Fitting a minibinder to a DUF2795 domain-containing protein

A site that mixes oily side chains with acidic ones poses a chemical problem: a binder has to cover the former without stripping water from charges it cannot pair. Such a site, which also includes histidines and a stretch of loop, lies on a DUF2795 domain-containing protein from the Bacteria candidate phyla. All structures and binding outcomes here are computational predictions, and none comes from an assay.

The target sequence is MQNKEGTLDHLKEHQSFPATKAELVAECDNLSDFSEEDKKEFAESLPDKTYNSADEVAEALGLQS

The starting 81-residue minibinder is MSEERRREIERFREAMRETAREVKREGISSLEENGLYFRPEGERYIGEVYFRGEVRVAVELSEREVSAYAILFLIRVAKAQ

Predicted structure:
């Protein structure tokens, strides 16, 4: 049996919060595998606020109700 | 980045896009069983795109890459048509 984490669970366990949009965008700027198109979509699609949890990220994107 | 790694990441990105559309169609609860998953392997992670019990693509990721891809996947689900 492999332990694995879905997208939301991973963010809950491993991403530091609180985090601003600028901080999250800056983290991806240093990734060589992230294309410029991906970085642009990341920056354009993530609402400009301070996030206090992974659930807030999903909520801001309209994925939880 | 090597040519082989570049092709691997492109397949991974395409699978994420396709699966995000499918997750969007099935609704948010589908994320409990489908989508992008991560499992630790040694000092790295394996990112896997799952849909209905099938791994479509698996790629080795560094710890720094995992959170970025997790957020990108959520964005792709939110924007999928």
């Amino acid at each position: 049996m492999q332990n694995k984490e879905g997208t939301l669970d991973h963010l809950k366990e491993h991403q530091s919060f609180p985090a601003t949009k600028a901080e999250l965008v800056a983290e991806c700027d240093n990734l060589s595998d992230f294309s410029e198109e991906d970085k642009k979509e990341f920056a354009e699609s993530l609402p400009d606020k301070t996030y206090n949890s992974a659930d807030e990220v999903a909520e801001a994107l309209g994925l939880q109700s | 980045m090597s040519e082989e790694r570049r092709r691997e990441i492109e397949r991974f990105r395409e699978a994420m896009r396709e699966t995000a559309r499918e997750v969007k169609r099935e609704g948010i609860s589908s994320l409990e069983e489908n989508g992008l998953y991560f499992r630790p392997e040694g000092e790295r992670y394996i990112g896997e795109v799952y849909f209905r019990g099938e791994v479509r693509v698996a790629v080795e990721l560094s710890e720094r890459e995992v959170s970025a891809y997790a957020i990108l996947f959520l964005i792709r689900v939110a924007k999928a048509q």

Each mutant is made from the best design so far, called the template.

The first mutant carries Y37R, P40H and F73D. The binder's Tyr37 and Pro40, on strand 1, lie along target residues Asn3 to Gly6, while Phe73 on helix 2 grazes Thr7. Compared with the template, predicted binding is judged worse. Arg37 and His40 only brush Glu5, so lost strand packing may outweigh a new hydrogen bond from Asp73 to Thr7.

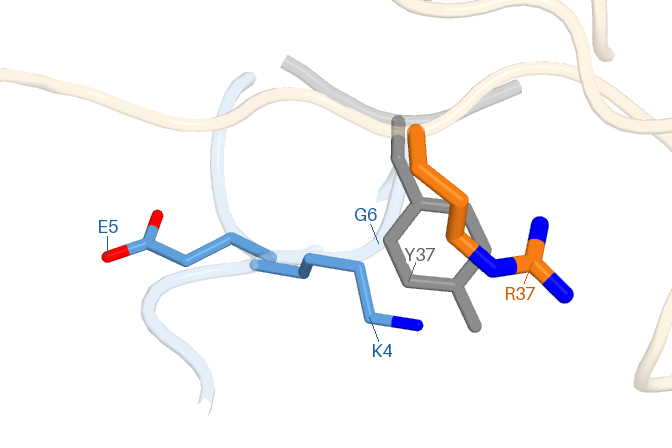
Y37R is shown beside target Lys4, Glu5 and Gly6, with the old side chain gray, the new one orange and the target blue. Here and below, any dashes link polar atoms that lie close in one sampled model; the text counts only contacts that most of the models share.

Next come I28L and Y50R. The binder's loop residue Ile28 rests on target Leu63, and Tyr50 on strand 2 meets Lys4. This mutant is predicted to bind about the same. Leu28 adds contact with Gln64 while Arg50 leaves the target, so small gains and losses may cancel.

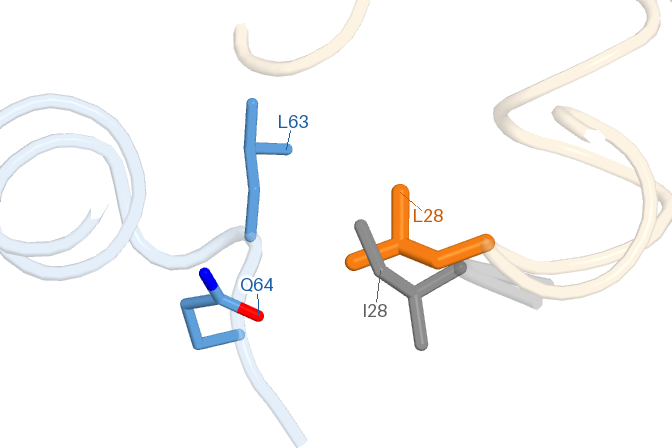
I28L is shown with target Leu63 and Gln64.

I28L returns with V57A and A68L. Val57 on strand 3 makes no lasting contact, and Ala68 on helix 2 touches target Phe34. Predicted binding is tentatively unchanged. Leu68 reaches the target's Glu27, Leu31 and Phe42, perhaps offset by looser contact at position 28 and a lost bond from binder Lys79 to Ser45.

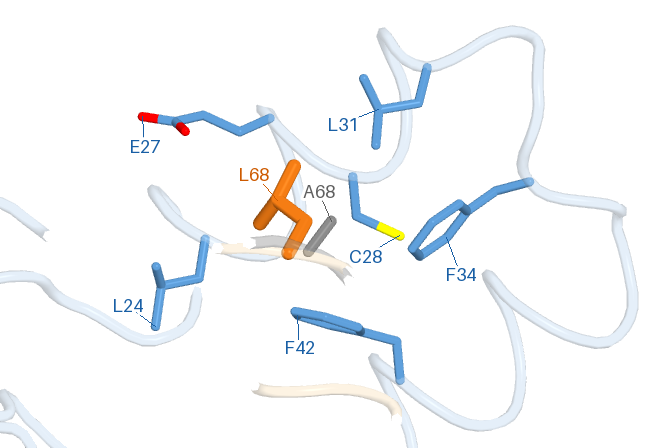
A68L is shown among target Glu27, Leu31, Phe34 and Phe42.

Another mutant combines R13T, I75L and A78V. Arg13 on helix 1 forms a salt bridge with target Asp38. On helix 2, Ile75 nestles among Glu41, Phe42, Ser45 and Leu61, and Ala78 meets Leu61 and Leu63. With these swaps, computed affinity falls. Thr13 hydrogen-bonds to Asp33 instead, Leu75 keeps only Glu41 and Phe42, and Val78 retains its neighbors. Losing the salt bridge plausibly contributes.

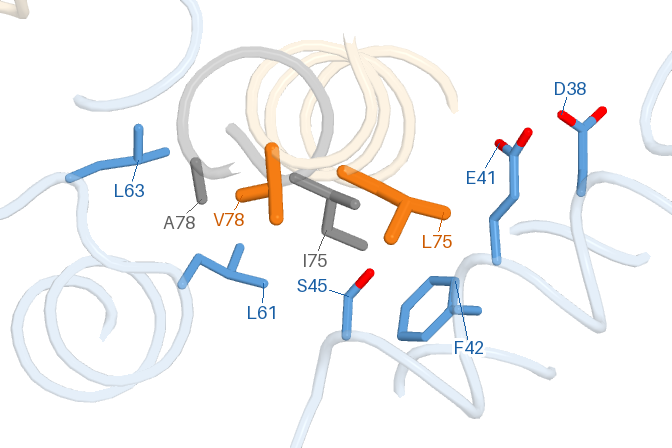
I75L and A78V are shown with target Glu41, Phe42, Leu61 and Leu63.

A68L, Y69V and F73T all alter helix 2, where Ala68 and Tyr69 contact target Phe34 and Phe73 skims Thr7. Against the template, they confer diminished predicted binding. No reliable bound arrangement emerges, so the loss of two aromatic rings is only a possible cause.

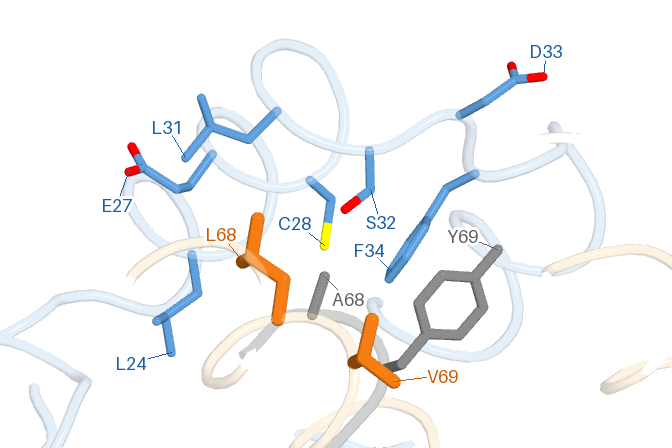
A68L and Y69V are shown near target Leu31, Asp33 and Phe34.

On the same helix, S67A and K79S replace a serine lightly touching target His10, Leu11 and Gln15 and a lysine bonded to Glu41 and Ser45. With both present, the binder's grip is expected to hold. Ala67 stays marginal, and Ser79 hydrogen-bonds to Glu41, suggesting that the lysine's charge is dispensable.

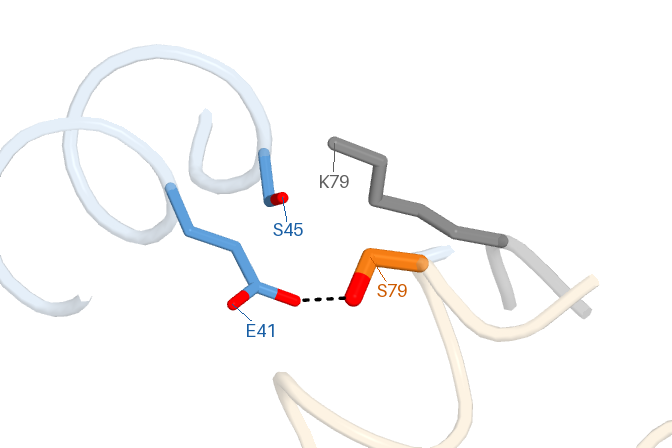
K79S is shown with target Glu41 and Ser45.

L36F, Y69N and A78L follow. The backbone of Leu36, on strand 1, bonds to target Thr7, while Tyr69 covers Phe34 and Ala78 faces Leu61 and Leu63. Modelled binding is judged worse than the template's. The binder cannot be placed with confidence, leaving crowding or the missing tyrosine ring as guesses.

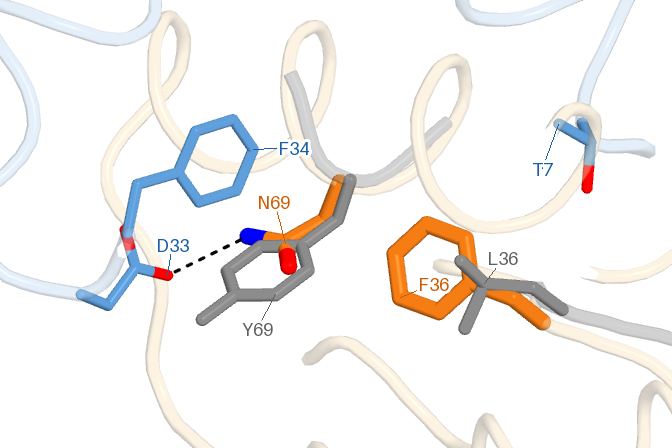
L36F and Y69N are shown with target Thr7, Asp33 and Phe34.

I28P and S29E change a binder loop where Ile28 touches target Leu63 and Ser29 has no regular partner. The mutant is predicted to bind about as well. Neither new residue stays in contact, which suggests that this loop contributes little.

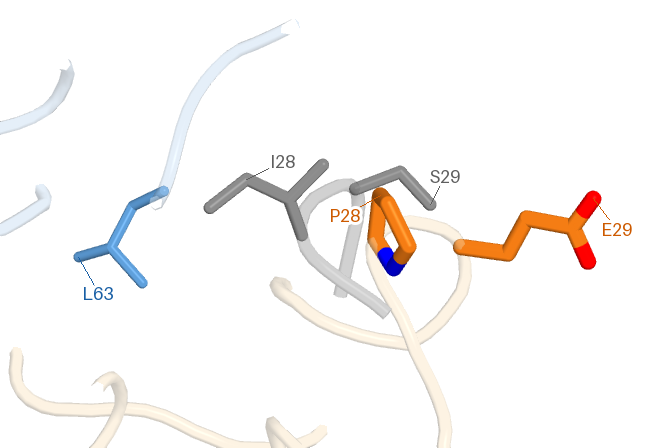
I28P and S29E are shown near target Leu63.

V66T, S67T and I75H act on helix 2, where Val66 leans on target His10, Ser67 sits loosely nearby and Ile75 lies between Phe42 and Leu61. Computed binding appears unchanged. Thr66 hydrogen-bonds to His10 and Thr67 meets Glu27, possibly compensating as His75 loses Ser45 and Leu61.

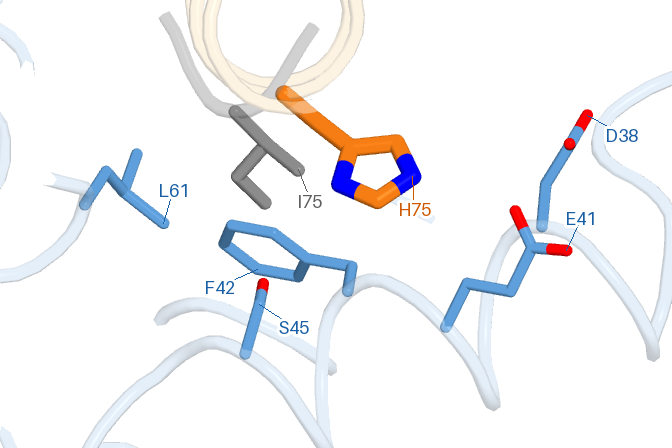
I75H is shown with target Glu41, Phe42, Ser45 and Leu61.

The next swaps are F38H, I75V and K79A. Phe38 on strand 1 pairs its backbone with target Glu5 and touches His10, while Ile75 and Lys79 both meet Glu41 and Ser45. Predicted affinity holds steady. His38 keeps the pairing and adds hydrogen bonds to Glu5 and His10, which may balance the loss of the Ser45 contacts and the lysine's salt bridge.

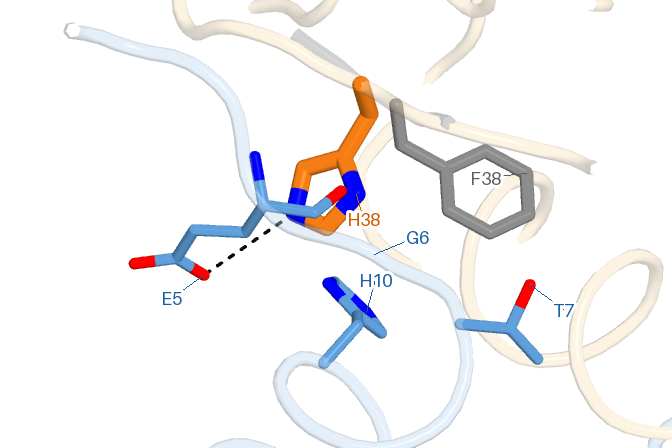
F38H is shown with target Glu5, Thr7 and His10.

I71N, L74K and A78M lie along helix 2. Ile71 contacts target Leu11, Leu24 and Phe42, Leu74 contacts Thr7, Leu8 and Leu63, and Ala78 adjoins Leu61. Together the swaps confer greatly diminished predicted binding. No dependable complex is obtained, but polar groups would probably be costly to bury on this oily surface, and methionine may crowd it.

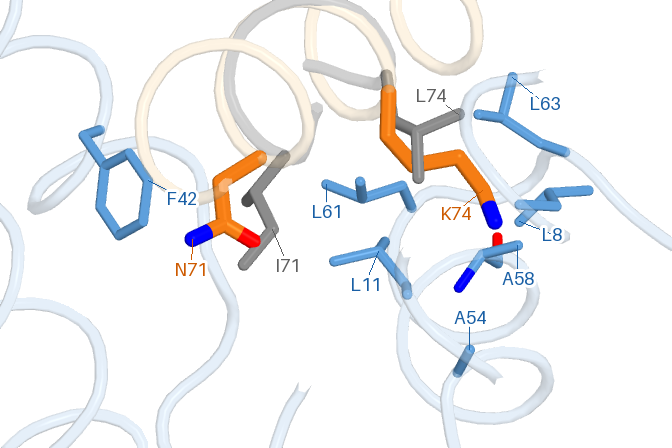
L74K and I71N are laid onto the template's pose near target Leu8, Leu11, Phe42 and Leu63.

V66A and S67N revisit the valine against target His10 and the serine skimming His10, Leu11 and Gln15. With this pair, the binder's hold is predicted to tighten greatly, and the mutant becomes the template. Ala66 still touches His10, while Asn67 hydrogen-bonds to His10 and the His14 backbone and rests against Gln15. The longer amide probably reaches partners that serine cannot, although neither swap is tested alone.

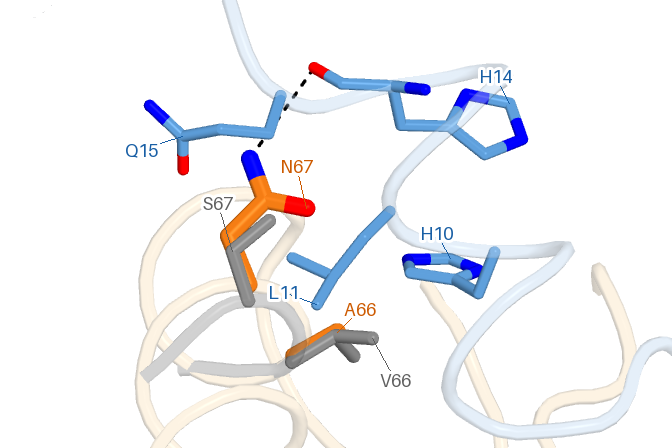
S67N and V66A are shown with target His10, Leu11, His14 and Gln15.

R13H, F38V and R39F are made on this template. Arg13 pairs with target Asp38, and on strand 1, Phe38 covers Thr7 and His10 while Arg39 lies along Asn3 and Lys4. Predicted binding is judged worse. His13 offers Asp38 only a hydrogen bond, Val38 loses Thr7 and Phe39 loses Asn3. Binder Asn67 also slips from His14 and Gln15, so several losses may add up.

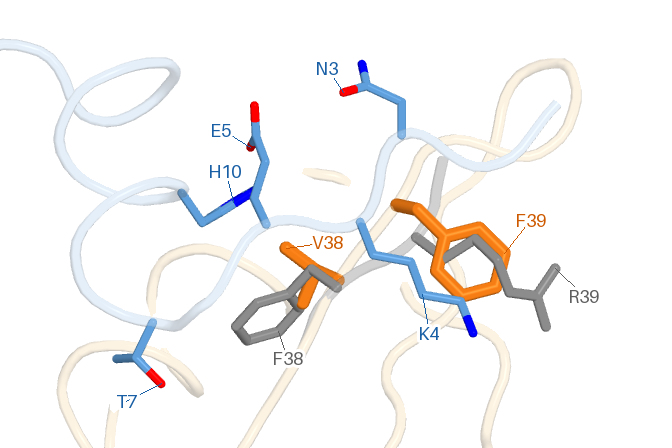
F38V and R39F are shown with target Asn3, Lys4, Thr7 and His10.

A68L and R76M replace the alanine beside target Phe34 and a helix 2 arginine bridging Asp38 and Glu41. This mutant is expected to bind about the same. Leu68 spreads across Glu27, Cys28, Leu31, Phe34 and Phe42, while Met76 disengages. Added packing may be paying for lost salt bridges.

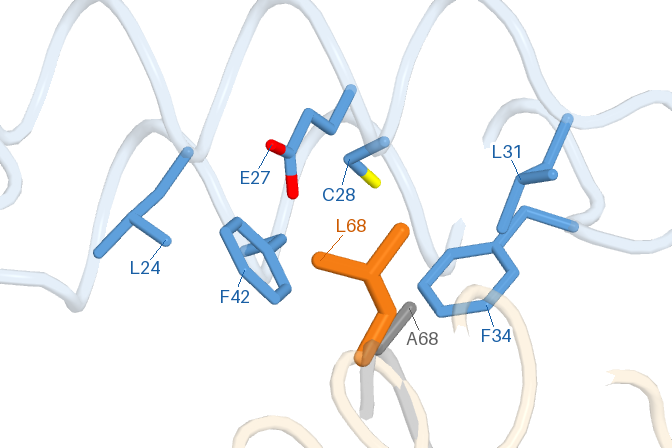
A68L is shown with target Glu27, Cys28, Leu31, Phe34 and Phe42.

L36V, Y37Q and P40V alter strand 1, where Leu36 bonds to target Thr7, Tyr37 spans Lys4 to Gly6 and Pro40 touches Asn3. Predicted binding afterward is sharply reduced. Val36 keeps its backbone bonds and Val40 gains one to Asn3, but Gln37 touches only Lys4, which binder Glu32 and Tyr50 both release. Backbone pairing seems insufficient without the surrounding side-chain contacts.

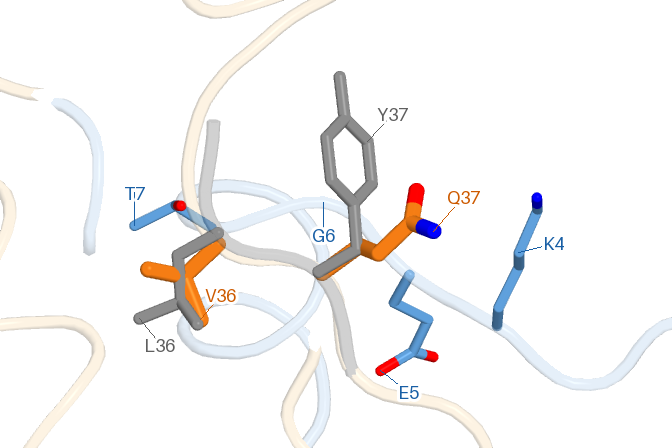
L36V and Y37Q are shown along target Lys4 to Thr7.

L36H and I75H change the leucine paired with target Thr7 and the isoleucine against Phe42 and Leu61. Computed affinity falls steeply. His36 preserves the backbone bonds, and His75 loses Leu61 but hydrogen-bonds to Ser45. Since I75H is tolerated in an earlier combination, suspicion leans toward L36H, though its contacts do not explain the drop.

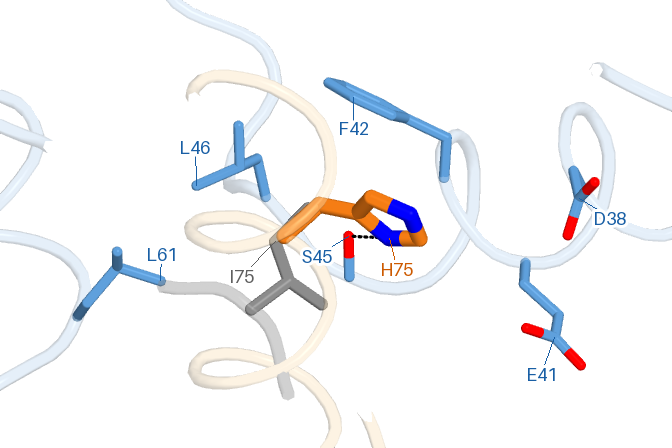
I75H is shown among target Glu41, Phe42, Ser45 and Leu61.

Y45F, A68L and F73Y come together. Tyr45 on strand 2 touches target His10 and hydrogen-bonds to His14, Ala68 meets Phe34, and Phe73 now rests on Thr7. The swaps confer improved predicted binding and are kept. Phe45 lies against both histidines, Tyr73 stays on Thr7, and Leu68 contacts Glu27, Leu31, Phe34 and Phe42. Leucine's packing may pay off with Arg76 retained, but earlier A68L mutants show no gain, so the credit cannot be assigned.

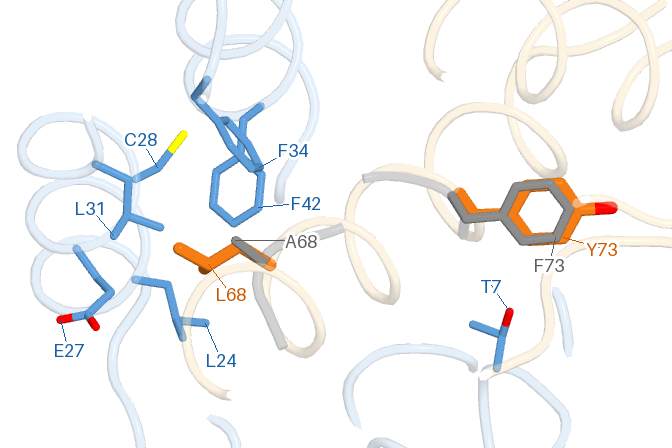
A68L and F73Y are shown with target Thr7, Glu27, Leu31, Phe34 and Phe42.

This last mutant is the best overall. It carries Y45F, V66A, S67N, A68L and F73Y and is predicted to bind far better than the starting design.

Its sequence is MSEERRREIERFREAMRETAREVKREGISSLEENGLYFRPEGERFIGEVYFRGEVRVAVELSEREANLYAILYLIRVAKAQ

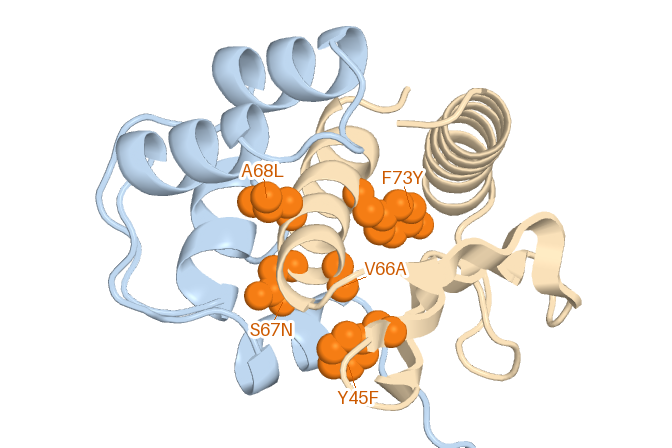
The final complex shows the target in pale blue, the binder in pale orange and the side chains changed from the start as orange spheres.

The predictions favor a binder whose helix 2 presents nonpolar side chains, Ile71, Leu74 and a small Ala78, to the target's leucines and Phe42, with Leu68 and aromatic Tyr69 at Phe34 and a ring at position 73 beside Thr7. Near target His10 and His14, they favor small Ala66 together with the amide of Asn67, and a ring at position 45. Strand 1 does best pairing its backbone with Glu5 and Thr7 while keeping Leu36, Tyr37 and a ring at position 38. Binder Arg13 and Arg76 supply positive charge for Asp38 and Glu41.

Binder positions 28, 29 and 79 look permissive, and 75 tolerates some variation. With the caution that every swap is tested in combination, the predictions argue against polar residues at 71 and 74, removing the rings at 37, 69 and 73, and replacing Leu36 or Arg13.